# Side-chain changes in a minibinder against a sensory rhodopsin transducer

The target was the sensory rhodopsin transducer from Pseudomonadota.

Target sequence: MSEALGKKVWAFPDAFLPAKGHPYKTTNHGDQFSHESLCIINYDKNSAEIVLDFLYEDQDPIENYIFTMKGKRSIHLRLDDIEINNQKLPREKPYSIVLKSNINVVAQLSRLDTTSEHNAFMTAMGWGSDV

Starting binder: SELERVRDEFRAELGRPVEVSYSEAYNVYTLSVEVDDGSGHNDLRVLQMDAKKASEEAFIRRARRRVRELAR

In silico complex, binder last:
């Protein structure tokens, strides 16, 4: 039985940034367009060091995307807004995410797709691993 | 250090948590900013550059541009 919340490694096999799509108003806080968010909690009091690798079907991986998050915090990382070497992640290309952390975290992927008249929203918990 | 000075400048400009760092282990420069995007969530915006592809000066220029965009 695990006595700590979360795992140090998480996999999300089915990630996808749709085309930007049409604006969608969810609140009074402006328009939303297609995106994915990586939602992470760190319930430990210490900061977490996070490393993301992005794997593709037909291209070499984008590896070693790093950041830290404070203890006792919840964050959303907008995958449509991250930037690596002056480039954003490609839209309309299937990929997978591997998250590695030096301490236990819990991770979830969310996607909003506004490319059709009916918005599609999806959330998936990651596959947590000790290895 | 120059990255520490720039971090403090960005924190003052945005009034939000900002980290600016270099990782020897991965040989990358990273800017991270916590923002409220109007959805009620604390979003983390991250910009990273491989130090093999960009100088510290080039990273700081790109990071400053990103901070100015976030300040608007």
């Amino acid at each position: 039985m695990s006595e700590a919340l979360g795992k140090k490694v998480w996999a999300f096999p089915d990630a996808f940034l749709p085309a930007k799509g049409h604006p969608y108003k969810t609140t009074n806080h402006g328009d939303q367009f297609s995106h994915e968010s990586l939602c992470i909690i760190n319930y430990d009091k210490n900061s977490a060091e996070i490393v993301l690798d992005f794997l593709y079907e037909d291209q070499d991986p984008i590896e070693n995307y790093i950041f830290t998050m404070k203890g006792k915090r919840s964050i959303h990382l907008r995958l449509d807004d991250i930037e690596i070497n002056n480039q954003k992640l490609p839209r309309e290309k299937p990929y997978s995410i591997v998250l590695k952390s030096n301490i236990n975290v819990v991770a979830q992927l969310s996607r909003l797709d506004t490319t059709s008249e009916h918005n599609a929203f999806m959330t998936a918990m990651g596959w947590g691993s000790d290895v | 250090s120059e990255l520490e000075r720039v971090r403090d400048e960005f924190r003052a400009e945005l009034g939000r948590p900002v980290e600016v760092s270099y990782s020897e282990a991965y040989n990358v420069y990273t800017l991270s900013v916590e923002v409220d995007d109007g959805s009620g969530h604390n979003d983390l915006r991250v910009l990273q550059m491989d130090a093999k592809k960009a100088s510290e000066e080039a990273f700081i220029r790109r990071a400053r541009r990103r901070v100015r965009e976030l300040a608007r």

All structures and effects were computed predictions, and none was measured in a laboratory.

## H41→Q

H41→Q left the binder about as potent as its parent, the starting design, in the prediction. In a binder loop, H41 had rested against target H76. Glutamine only grazed it, and neighbouring binder N42 lost its backbone hydrogen bond to H76. These contacts appeared dispensable, and the parent was retained.

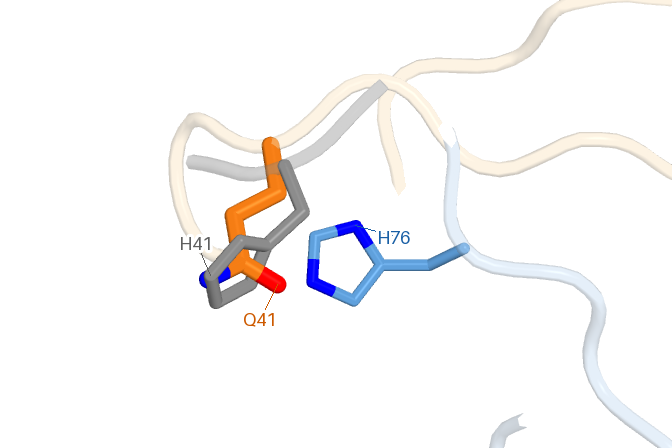
Binder H41→Q beside target H76, with the old side chain gray, the new one orange and target residues blue. Only one of the repeated predictions is pictured each time, with dashes for its possible hydrogen bonds; a bond that most other predictions lack is treated as absent in the text.

## D43→M and L47→I

Against the target, this variant was predicted to perform better than the parent. Both positions lay in the binder's third strand, which paired with the target backbone. D43 had only brushed target H76 and R78, whereas methionine's long, flexible side chain lay against both. Position 47 stayed in contact with target E83. The added packing may have helped, but the changes were not separated. This variant became the parent.

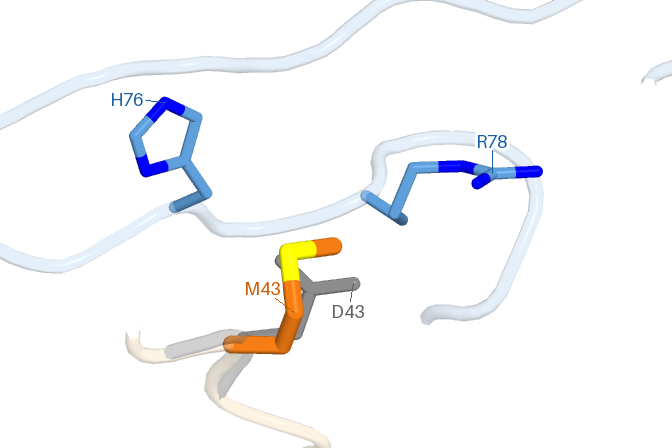
Binder D43→M with target H76 and R78.

## I47→R and R65→N

Engineered into the parent, these changes loosened predicted binding. R47 formed a salt bridge with target E83, but binder R62 lost its own bridge to that residue. Backbone-directed hydrogen bonds from binder V46 to target E83 and binder Q48 to target N64 also disappeared. In the second helix, N65 gave up a marginal contact with target N86. The new charge pair may have come at the expense of existing interactions, and both changes were discarded.

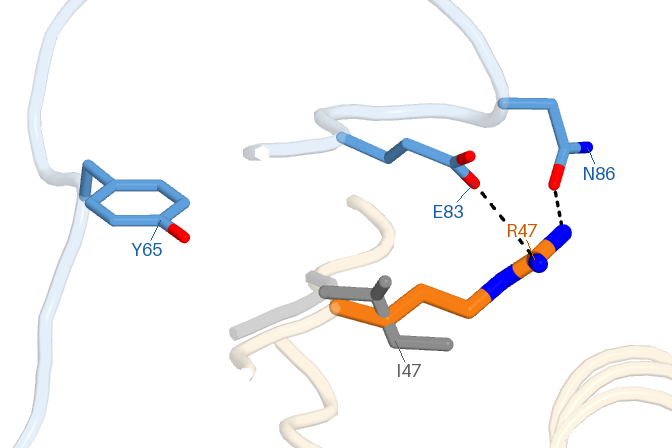
Binder I47→R with target Y65, E83 and N86.

## I47→A

Binding was modelled for I47→A, which hurt it. Alanine scarcely reached target Y65 and E83, where isoleucine had packed against E83. New contacts between binder R62 and target N86 did not compensate, suggesting that position 47 needed more than a methyl group. I47 was kept.

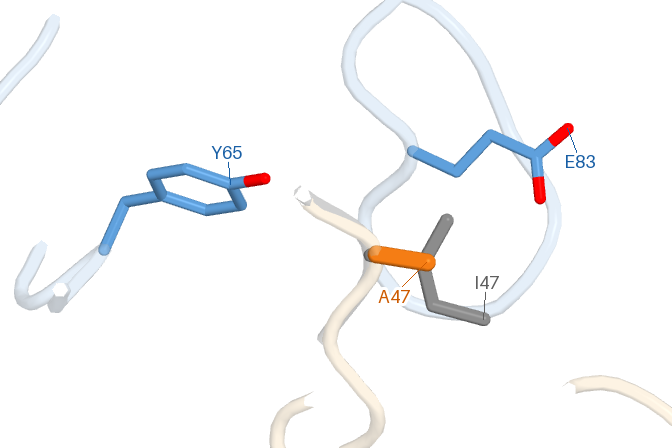
Binder I47→A with target Y65 and E83.

## S23→D and I47→V

Once S23→D and I47→V were introduced, the design became a weaker predicted binder. Valine still met target E83, and D23, in the first strand, pressed closer to target I66 than serine had. Either the shorter side chain at 47 or a charge beside hydrophobic I66 could have been responsible. Neither change was adopted.

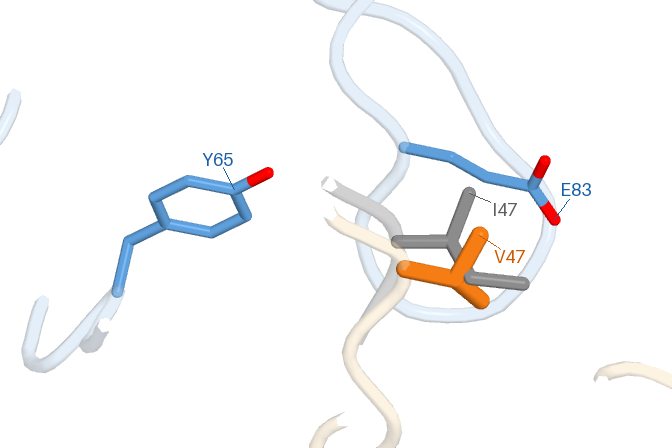
Binder I47→V with target Y65 and E83.

## E19→P and E34→D

The computed result for this pair was a probable loss in affinity. Position 19 had no stable target contact before or after, and shortening E34 in the second strand removed only a faint contact with target K70. The contacts explained little, although proline, lacking a backbone NH, may have disturbed the first strand. The parent stood.

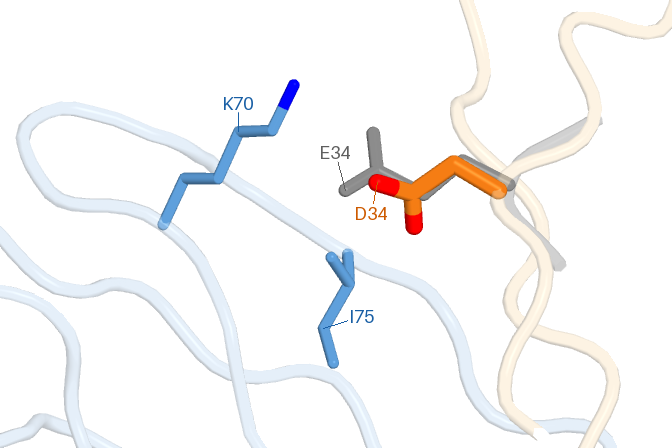
Binder E34→D with target K70 and I75.

## E19→N and R62→I

These changes rendered the binder neither more nor less potent in the model. N19 skimmed target T68. Isoleucine at helix position 62 forfeited the salt bridge with target E83, while binder R66 gained a hydrogen bond to target N86. The bridge thus seemed expendable in this setting. The variant was not carried forward.

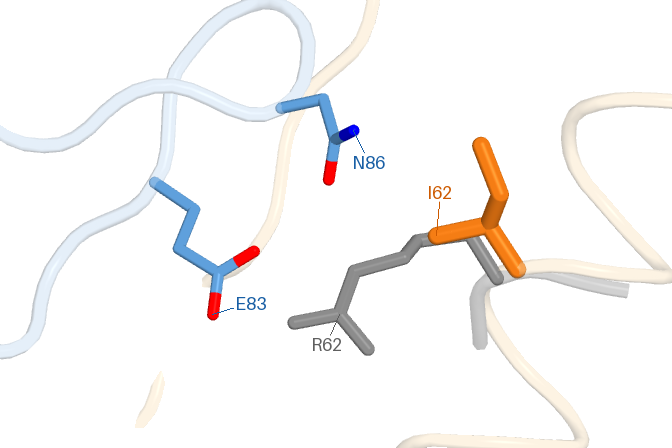
Binder R62→I with target E83 and N86.

## L44→W and I47→H

This variant performed worse than the parent in the prediction. L44 had nestled against target F67 and I75; tryptophan kept I75 and the backbone bond to target H76 but lost F67. H47 hydrogen-bonded to target E83. Elsewhere, binder V46 lost its bond to target Y65, while binder S23 and R62 gained contacts with target I66 and N86, respectively. The bulky indole may have fitted poorly, though H47 could also have been at fault. Both were dropped.

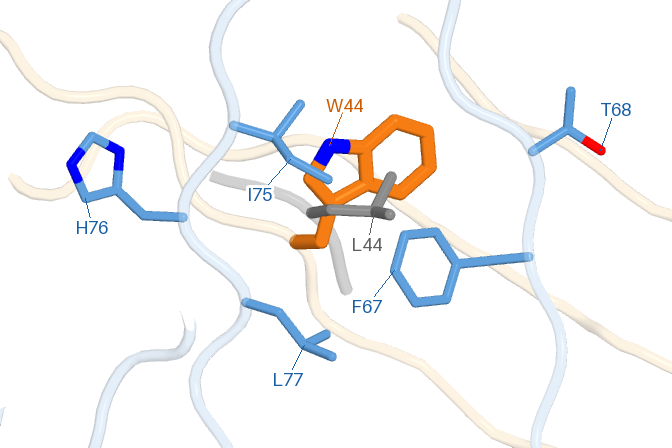
Binder L44→W with target F67, T68, I75, H76 and L77.

## Y26→T and R66→K

Introduced into the parent, these changes greatly loosened predicted binding. Loop residue Y26 had covered target V51, N64 and I66, and helix residue R66 had formed a salt bridge with target D81. The variant could not be placed reliably on the target, so its contacts were unknown. Since lysine preserved the charge, loss of the aromatic ring was the likelier cause, though unproven. The parent was retained.

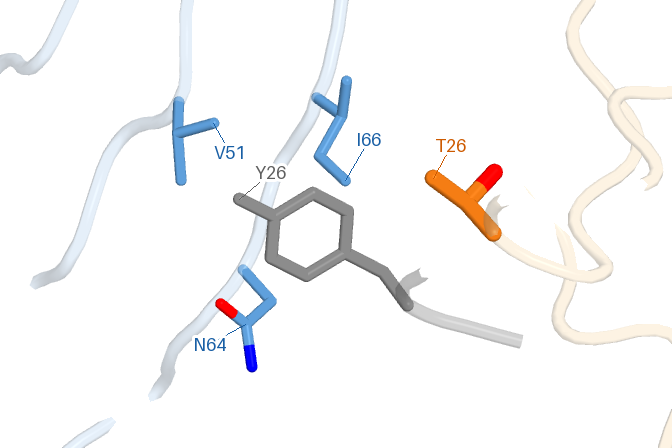
Binder Y26→T with target V51, N64 and I66.

## V28→A

Binding was computed for V28→A, which neither helped nor hurt. Trimming this second-strand residue removed its contact with target I66, but binder T30 took up packing there, and binder K53 met target N85. These adjustments may have offset the loss. V28 remained in the parent.

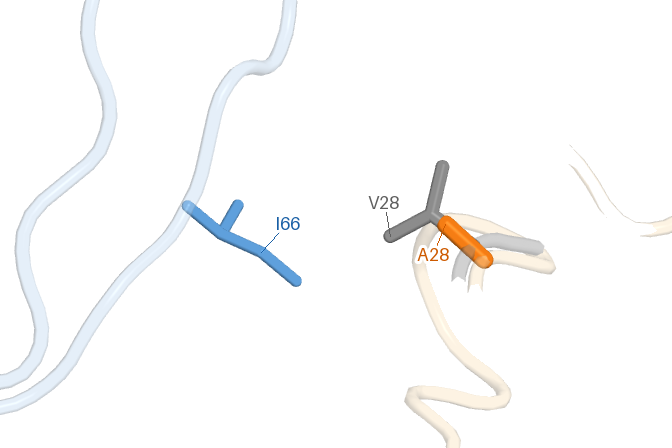
Binder V28→A with target I66.

## Y26→F

With Y26→F in place, the design was predicted to bind neither more tightly nor more weakly. Phenylalanine covered target V51, N64 and I66 as tyrosine had, suggesting that the ring served this largely hydrophobic patch without needing the hydroxyl. Y26 was kept.

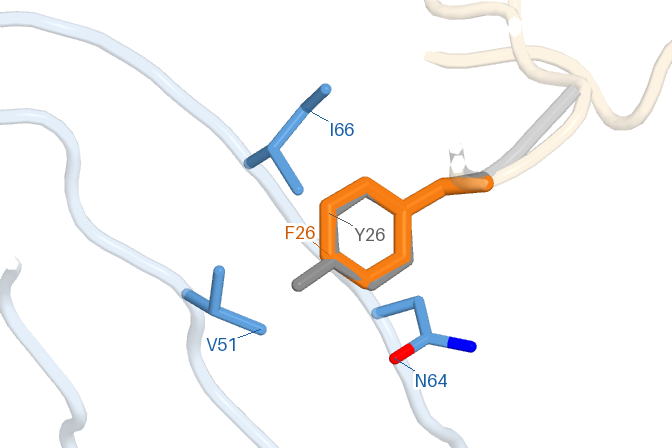
Binder Y26→F with target V51, N64 and I66.

## V46→I

V46→I probably made no real difference to modelled affinity. Isoleucine preserved the backbone's hydrogen bonds to target Y65 and E83 and the packing against Y65 and L77, and additionally reached target F67. The site seemed to accept either β-branched residue, and the parent was unchanged.

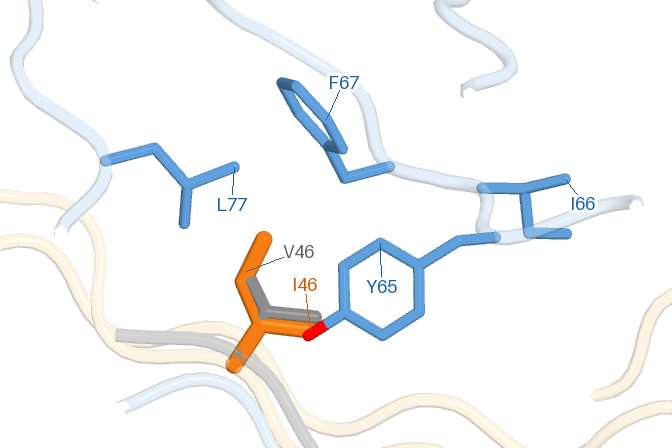
Binder V46→I with target Y65, I66, F67 and L77.

## R45→H

R45→H rendered the binder more potent than the parent in the prediction. Arginine had lain against target D81 and formed a salt bridge with it; histidine made a hydrogen bond instead. In the starting design, R45 had also sat close to the like-charged target R78, so a shorter, mostly neutral residue may have eased repulsion while still engaging D81. This variant became the parent.

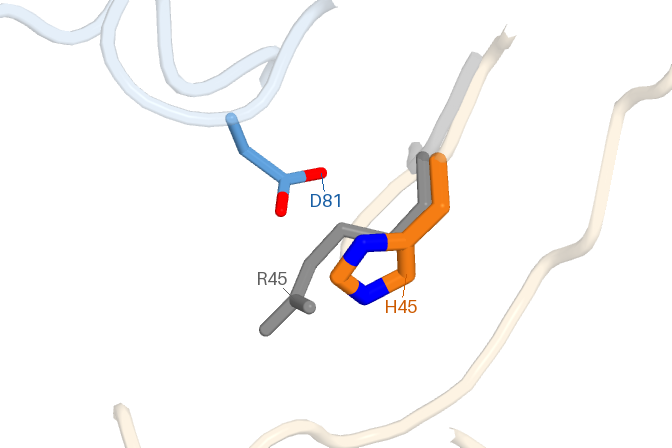
Binder R45→H with target D81.

## E34→D

Against the target, E34→D alone was predicted to perform on par with the parent. The faint contact with target K70 again vanished. This pointed to proline as the cause of the earlier loss with E19→P and E34→D, although the parent had since changed. E34 was retained.

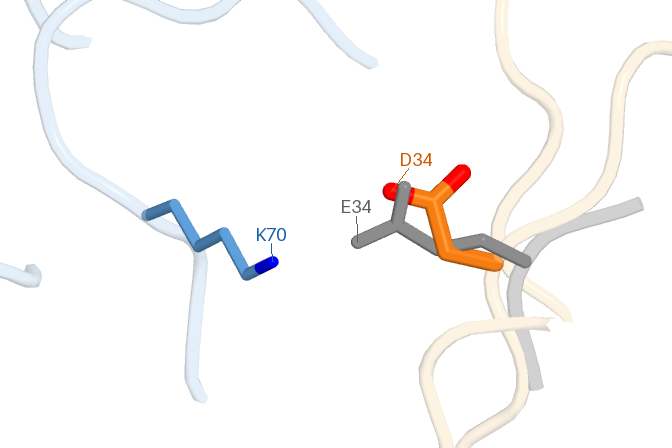
Binder E34→D with target K70.

## I47→L and M49→L

Built into the parent, these third-strand changes sharply weakened predicted binding. L47 only grazed target Y65 and E83, losing isoleucine's closer fit to E83. L49 settled against target N85, where methionine had lightly touched N85 and N86. These small shifts did not explain so large a loss, particularly as the starting design had carried L47. Both changes were discarded.

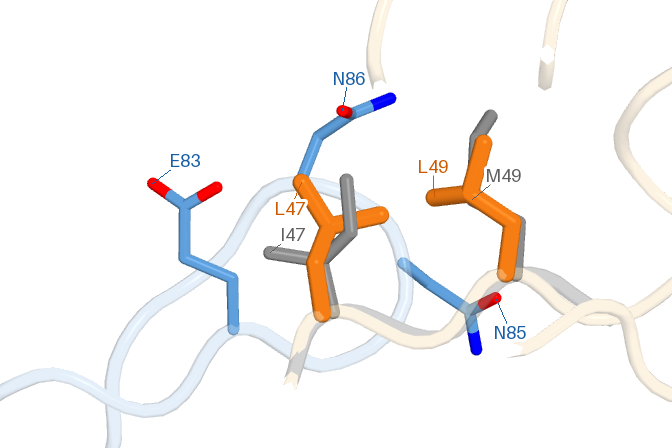
Binder M49→L and I47→L with target E83, N85 and N86.

## H41→Q and Q48→F

Binding was modelled for this pair, which improved it. Q41 lay against target H76, as histidine had. Q48 had touched target Y65 and hydrogen-bonded to the backbone of N64 and I66. Phenylalanine traded those side-chain bonds for packing among target Y65, I66, F67 and I84, while keeping the backbone pairing with target E83 and N85.

Nearby, binder V28 shifted from target I66 to Y65, binder T30 engaged target I66 and F67, and binder V46 lost its contacts with Y65. Because H41→Q alone had been neutral in the starting design, the gain probably came from the ring filling a hydrophobic site. Both changes were carried forward.

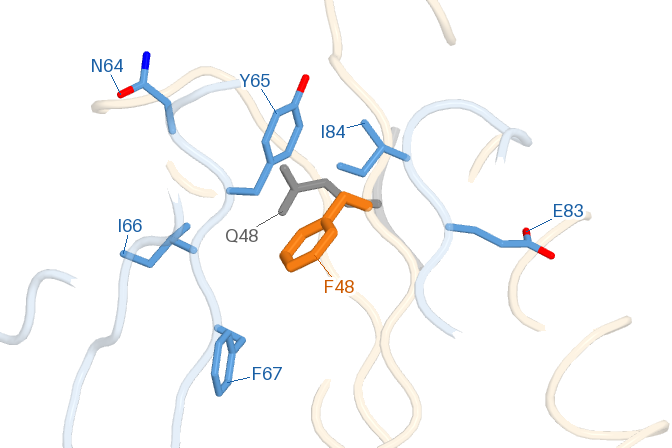
Binder Q48→F with target N64, Y65, I66, F67, E83 and I84.

## The final design

The best design combined H41→Q, D43→M, R45→H, L47→I and Q48→F. Its interface was confidently modelled, and its predicted binding was far better than that of the starting design.

Final binder: SELERVRDEFRAELGRPVEVSYSEAYNVYTLSVEVDDGSGQNMLHVIFMDAKKASEEAFIRRARRRVRELAR

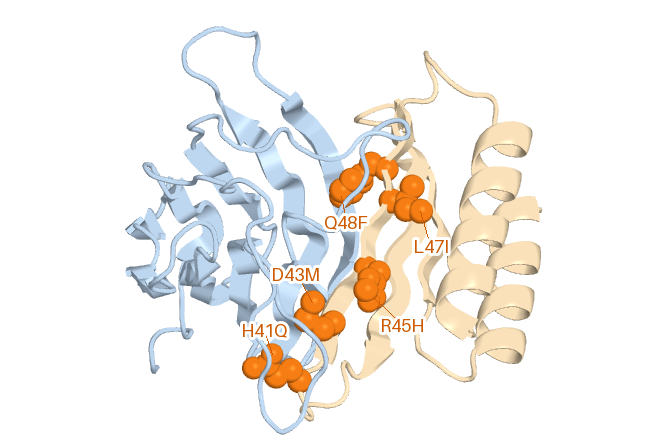
The final complex, with the target pale blue, the binder pale orange and side chains that differ from the start as orange spheres.

## What the predictions favor

The predictions favored a binder strand that paired with the target backbone at H76, E83 and N85 and presented hydrophobic side chains. On this strand, the preferred residues were leucine at 44 against target F67 and I75, valine or isoleucine at 46 against target L77, and phenylalanine at 48 among target Y65, I66, F67 and I84. Between them, the best design had methionine at 43 over target H76 and R78, histidine at 45 bonding to target D81, and isoleucine at 47 against target E83.

Beyond the strand, either tyrosine or phenylalanine at binder position 26 suited target V51, N64 and I66, and binder R66 supplied a salt bridge to target D81. Binder positions 28, 34, 41 and 62 tolerated the substitutions tried.

The predictions argued against replacing binder I47: every such variant fared worse, even with a new polar bond to target E83, although only alanine was tested alone. Binder T26, W44, L49 and P19 were also best avoided, with the caveat that each was tried only alongside another change.